# A nanobody against archaeal elongation factor 1-beta

The nanobody in this study covers a patch of strands and loops on elongation factor 1-beta from a Thermoprotei archaeon. Isoleucine, proline and aromatic side chains give the patch a nonpolar character, while glutamates, serines, a glutamine and exposed backbone offer polar partners.

Target sequence: MSGGRVLVVVKVYPESPEVSIEDLIERIKSVLPQNISLEKSEIEEIGFGIKILRAYIVMPEEYEGGTSDIENKLLSTEGVSQIEIEYVTRLPS

Starting nanobody sequence: EVQLVESGGGLVQAGESLRLSCAASGSISNFYFAGWYRQPPGKQREGVAAILRNGRKYYAESVKGRFAISKANAKNTVYLQMNSLRPEDTAVYYCKVLVRPLNYWGQGTQVTVSS

Co-folded model of the target and the binder:
Amino acid sequence: MSGGRVLVVVKVYPESPEVSIEDLIERIKSVLPQNISLEKSEIEEIGFGIKILRAYIVMPEEYEGGTSDIENKLLSTEGVSQIEIEYVTRLPS
Amino acid sequence: EVQLVESGGGLVQAGESLRLSCAASGSISNFYFAGWYRQPPGKQREGVAAILRNGRKYYAESVKGRFAISKANAKNTVYLQMNSLRPEDTAVYYCKVLVRPLNYWGQGTQVTVSS
């Protein structure tokens, strides 16, 4: 069944400035299910070499477990300290 | 909600020490980042020292070996020990704590170092 899609914008807080943002992005892609994609990445610098990743993730609206499952997968990713869902919005079909 | 109040600033002579405190009105045990910034007269605010959730500490090159940041979770307080102070350390010092989802800033405390 082809349903709607939602955009989930997530802030990903790395454990330290030594965590490579490029590596973190690849790790995030590897923990996401096949029907969920990381579409865009933005970086917020807060000083001292610390970078916070804003991840734009697209998932099916009817995805089992919803945003909570995505949040858990990201939190379990190596190099991630904290996660924050910034907002969720439905995408035009 | 968390409010931050800095204290411990003042006027000192070059070579002396000060200890700044940043007391939080709520728990900061779940912080991501805590740090000290300073704004020298006529200049922009700059980072001085930071401590991350994992306990790692980072310093501006100009203060390495002289300043030490620490955090006491039981007291909800972030500290900056400033030794061997120099006139160029003169600034308003601000505490910043990032406790998801918000950044919290203190109101600032003046440090003046005379030669």

All structures and binding effects described here are inferred by computation, not observed in experiments. Residues are numbered sequentially along each chain, without an antibody numbering scheme. Each trial makes one substitution in the parent sequence, meaning the best design so far, and is judged against it.

## The polar contacts of CDR2 and CDR3

The first trial, R56F in CDR2, is expected to reduce affinity. The binder's R56 forms a salt bridge with target E18, which phenylalanine cannot do, and the variant has no reliably modelled binding mode. Losing this charge pairing is a plausible cause.

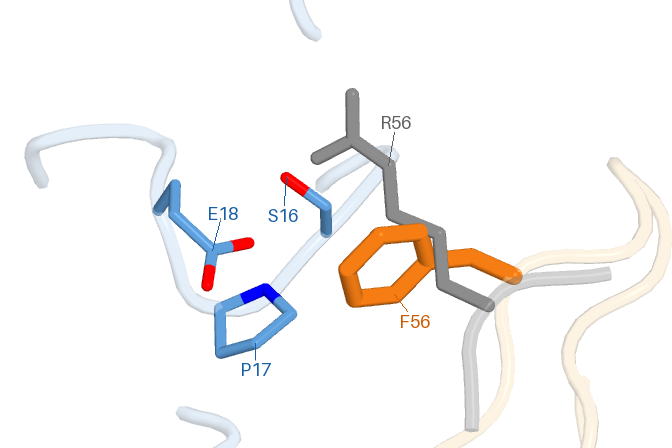
R56F near target S16, P17 and E18, with the old side chain in gray, the new one in orange and target residues in blue. Here and below, any dashes link polar atoms that lie close in one sampled model; the text follows the consensus of the predictions, so the two can differ.

R100G, in CDR3, is expected to enhance affinity. The arginine lies against target Y13, Q82, I83 and E84 and hydrogen-bonds to the I83 backbone. Glycine gives up these side-chain contacts and instead bonds to Y13 through its own backbone. Its small size and flexibility may let the loop settle more comfortably. R100G enters the parent sequence.

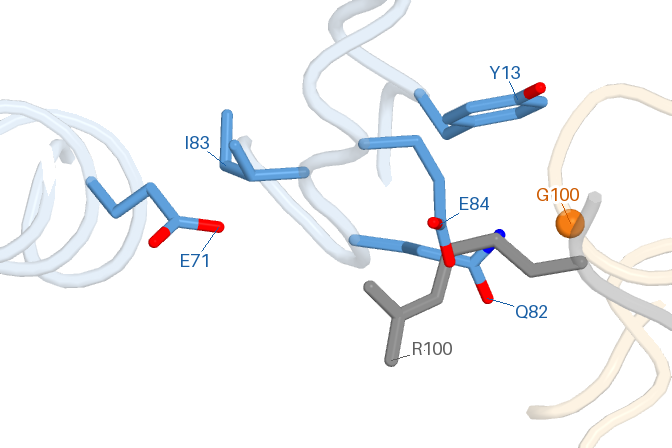
R100G with target Y13, E71, Q82, I83 and E84.

## The surface around target Y13 and I50

A large reduction in affinity is expected from L52V in CDR2. The binder's L52 rests on target I50; with valine, the complex cannot be modelled with confidence. Valine is shorter and branches closer to the backbone, so it may fail to reach its partner.

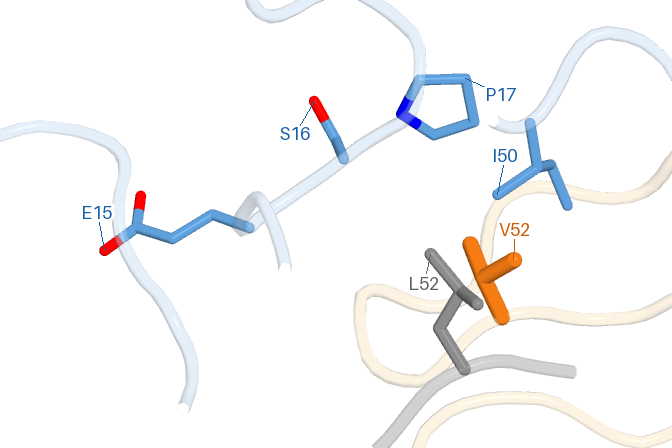
L52V with target E15, S16, P17 and I50.

In CDR1, Y32F is expected to reduce affinity. The binder's tyrosine contacts target Y13, P14, I50 and S81 and hydrogen-bonds to the P14 backbone. Phenylalanine keeps the ring but lacks the hydroxyl, and its placement is uncertain, suggesting that the hydrogen bond helps anchor the loop.

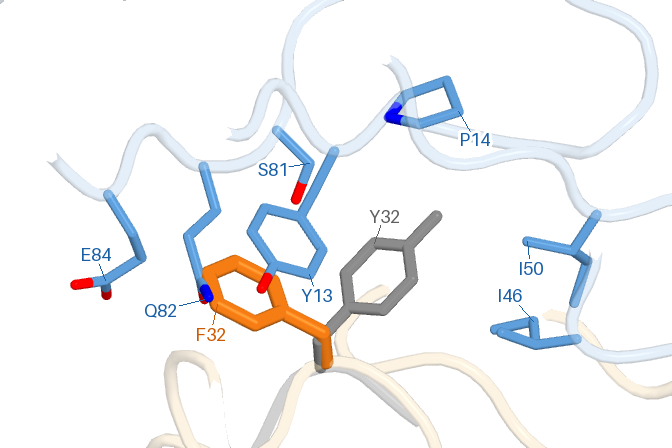
Y32F, laid onto the earlier design's pose, with target Y13, P14, I46, I50, S81, Q82 and E84.

The CDR3 substitution L98I is expected to enhance affinity greatly. Leucine only grazes target Y13 and I46, while isoleucine also brushes target I52. Nearby, the binder's G100 gains a backbone hydrogen bond to target Q82. The direct contacts remain light, so the benefit may come partly from how the new branching positions the loop. L98I joins R100G in the parent sequence.

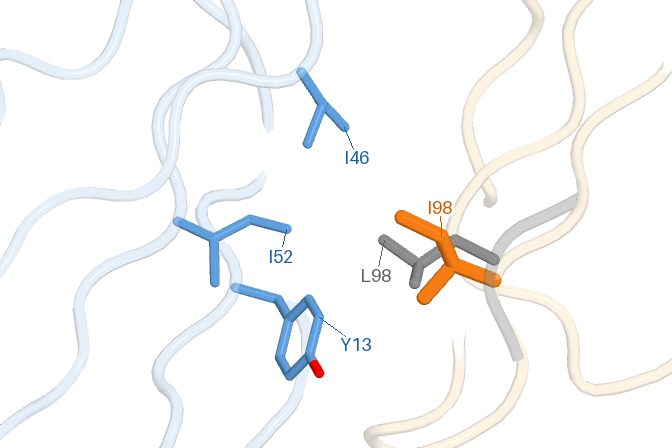
L98I with target Y13, I46 and I52.

## The target's S81–Q82 edge and F48 loop

R53K, in CDR2, is expected to leave affinity essentially unchanged. In the parent, R53 hydrogen-bonds to target S81, including its backbone, and to Q82, against which it also lies. Lysine keeps the charge but makes only faint contact with either residue, so these bonds may contribute little overall. The parent keeps arginine.

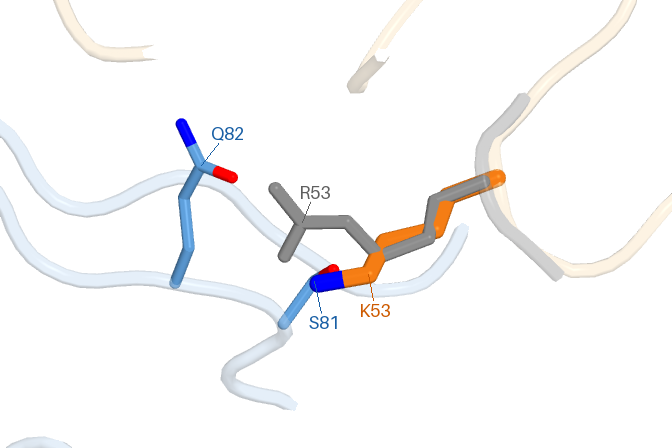
R53K with target S81 and Q82.

Affinity is expected to fall sharply with F33W in CDR1. The binder's F33 nestles against target I46, F48 and I50, a hydrophobic cluster well suited to a phenyl ring. Tryptophan yields no dependable model of the complex, perhaps because its double ring is too large for the space.

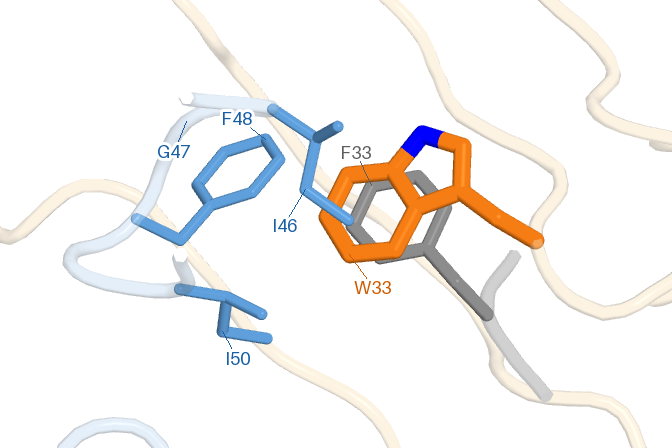
F33W with target I46, G47, F48 and I50.

## The target's Y13–E18 stretch and its neighbours

Y32V is expected to reduce affinity greatly. In the current parent, Y32 contacts target Y13, P14, S81 and Q82 and still bonds to the P14 backbone. Valine has neither the ring's breadth nor its hydroxyl, which may explain why no convincing binding mode emerges.

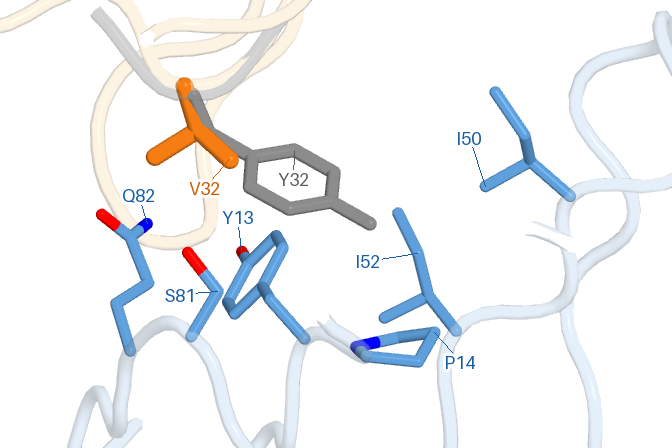
Y32V, laid onto the earlier design's pose, with target Y13, P14, I50, I52, S81 and Q82.

For Y58R in CDR2, the expectation is reduced affinity. Arginine preserves the tyrosine's contacts with target P17 and F48 and adds a salt bridge to E18, while binder L52 gains contact with P17. However, binder Y32 loses its packing against target P14, R53 its packing against Q82, and G100 its hydrogen bond to Y13. The new charge pair apparently fails to compensate for the accompanying changes.

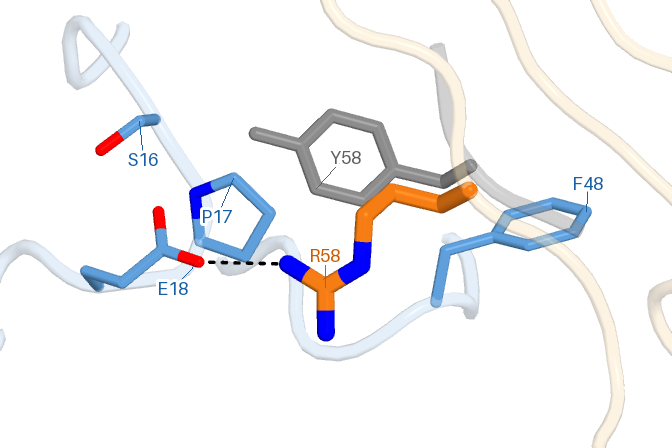
Y58R with target S16, P17, E18 and F48.

Tried again, now in the parent carrying I98 and G100, Y32F is expected to reduce affinity sharply. The parent's tyrosine again supplies both ring contacts and the bond to target P14, and the phenylalanine variant again cannot be placed reliably. Agreement across two backgrounds strengthens the case for the hydroxyl.

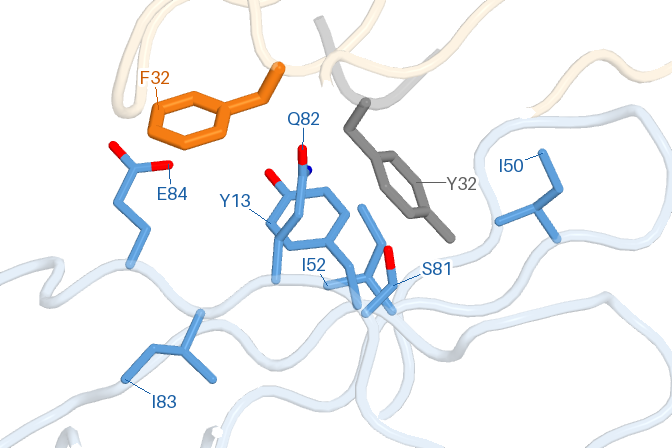
Y32F with target Y13, I50, I52 and S81 through E84.

## The hydrophobic centre and its rim

A50K, in CDR2, is expected to cause a large drop in affinity. The binder's small A50 sits directly against target F48. Lysine brings a long, charged side chain to this nonpolar contact, and the resulting complex is uncertain. Crowding and the cost of burying a charge are both plausible reasons.

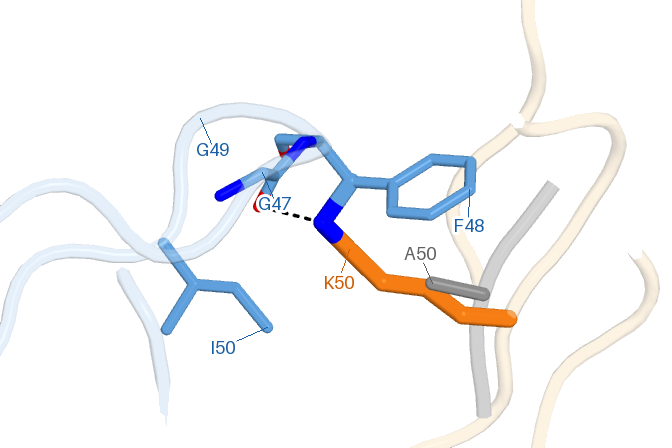
A50K with target G47, F48, G49 and I50.

I98V is also expected to reduce affinity greatly. Valine still skims target Y13 and I46 but no longer reaches target I52. Leucine missed that residue too, so isoleucine's advantage may lie in combining reach with branching near the backbone. Such light contacts do not fully explain the size of the effect.

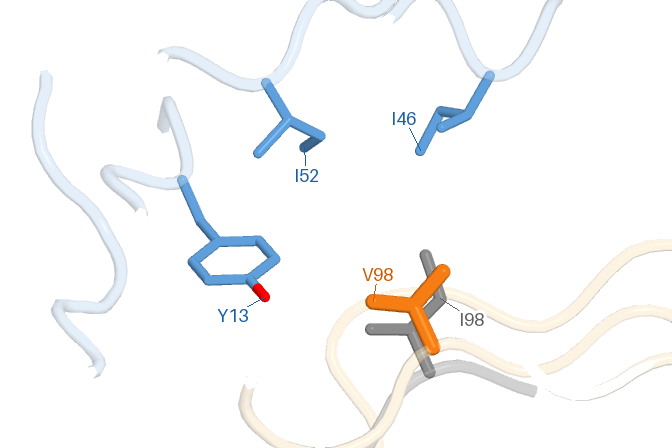
I98V with target Y13, I46 and I52.

A steep decline in affinity is expected with Y58G. Where tyrosine covers target P17 and F48, glycine makes only a glancing contact with F48. Binder R53 also loses its packing against target Q82, and G100 its bond to Y13. Position 58 appears to need a side chain that covers this nonpolar rim.

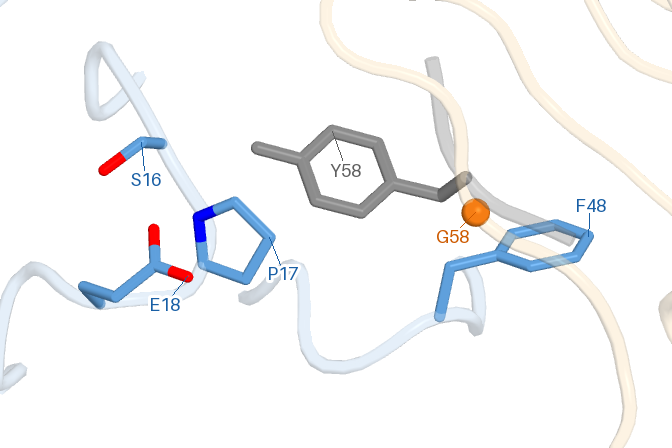
Y58G with target S16, P17, E18 and F48.

With I98Y, affinity is expected to be greatly reduced. A bulky ring replaces the isoleucine's light contacts with target Y13, I46 and I52, and no trustworthy binding mode is found. Together with the valine and leucine results, this suggests a space selective for both size and shape.

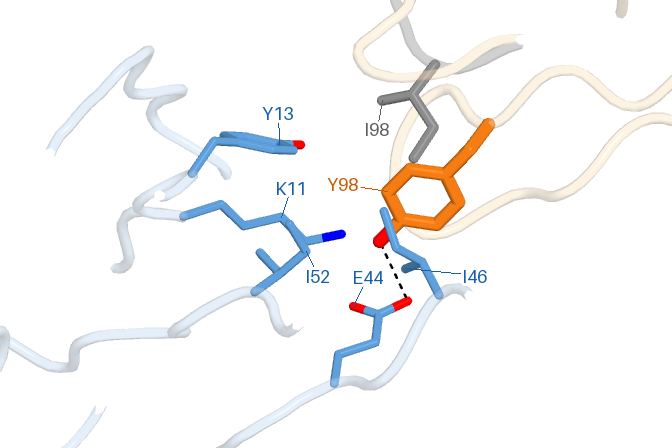
I98Y with target K11, Y13, E44, I46 and I52.

F33Y is expected to have little effect on affinity. Tyrosine keeps the phenylalanine's contacts with target I46 and I50 but not F48. Elsewhere, binder Y32 loses contact with target S81, the framework residue Y37 loses contact with F48, and R53 loses its bond to the S81 backbone. These losses do not account for the neutral result, though a single ring seems tolerated with or without a hydroxyl. The parent keeps F33.

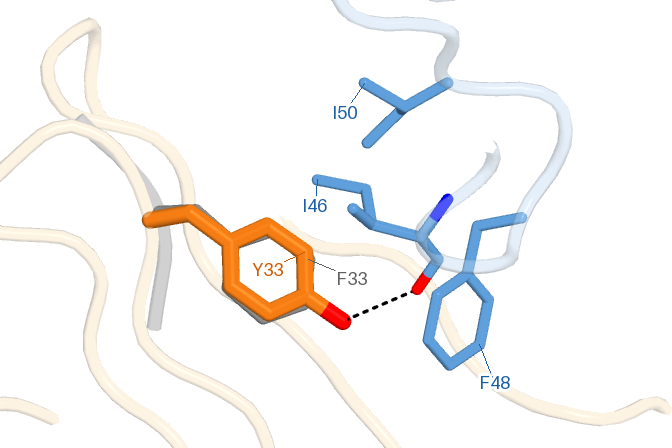
F33Y with target I46, F48 and I50.

## The target's P14 and P17

Y32R is expected to reduce affinity severely. The parent's ring lies among target Y13, P14, S81 and Q82, with its hydroxyl bonded to the P14 backbone; the arginine variant has no well-defined placement. Arginine can donate hydrogen bonds, but a flexible, charged side chain probably cannot reproduce that geometry.

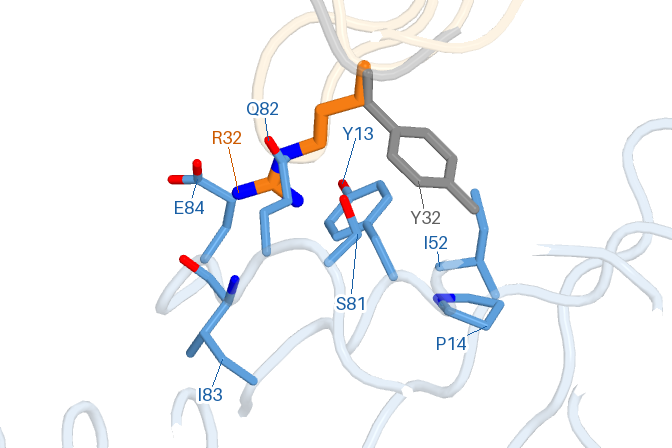
Y32R, laid onto the earlier design's pose, with target Y13, P14, I52 and S81 through E84.

Enhanced affinity is expected from Y58L. Leucine retains the contacts with target P17 and F48 and adds one with target I50, suggesting that a branched aliphatic group fits this rim better than a flat ring. Binder G100 loses its bond to target Y13, as it does with arginine or glycine at 58, so that loss alone cannot explain their outcomes. Y58L is carried forward.

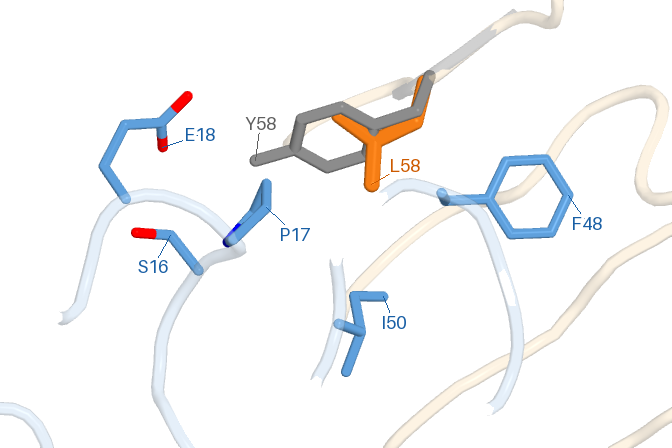
Y58L with target S16, P17, E18, F48 and I50.

## The interface as a whole

The best design combines Y58L, L98I and R100G. It is expected to have much higher affinity than the starting nanobody, and its interface is modelled with confidence.

Final nanobody sequence: EVQLVESGGGLVQAGESLRLSCAASGSISNFYFAGWYRQPPGKQREGVAAILRNGRKLYAESVKGRFAISKANAKNTVYLQMNSLRPEDTAVYYCKVIVGPLNYWGQGTQVTVSS

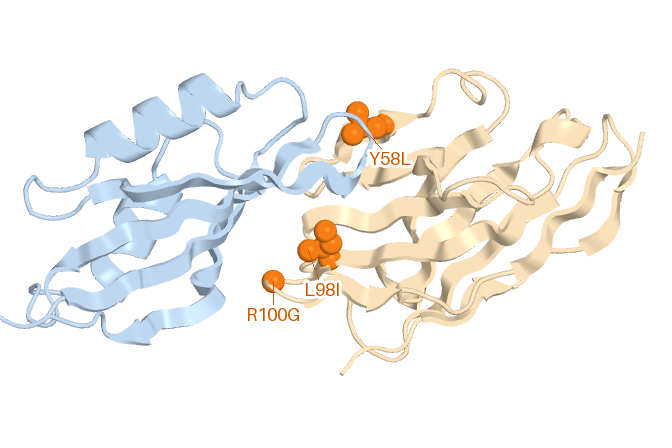
The final complex, with the target in pale blue, the binder in pale orange and side chains that differ from the start as orange spheres.

The predictions favor a binder that covers target P17, I46, F48 and I50 with closely fitted nonpolar groups: a single aromatic ring at binder position 33, a small alanine at 50, and leucines at 52 and 58. In CDR3 they favor isoleucine at 98, reaching target I52, and glycine at 100, whose backbone bonds to target Q82.

Among the polar contacts, they favor tyrosine at 32, for its ring and its bond to the target's P14 backbone, and arginine at 56, opposite target E18. Position 53 accepts arginine or lysine. Binder Y37 and N54 bond to the backbone of target I46 and E15, respectively, and binder P101 rests on target E84, but their importance is untested.

The predictions disfavor oversized rings at binder positions 33 and 98, shortened side chains at 52 and 98, glycine at 58, positive charge at 50 or 58 beside target F48, and removal of the hydroxyl at 32 or the charge at 56.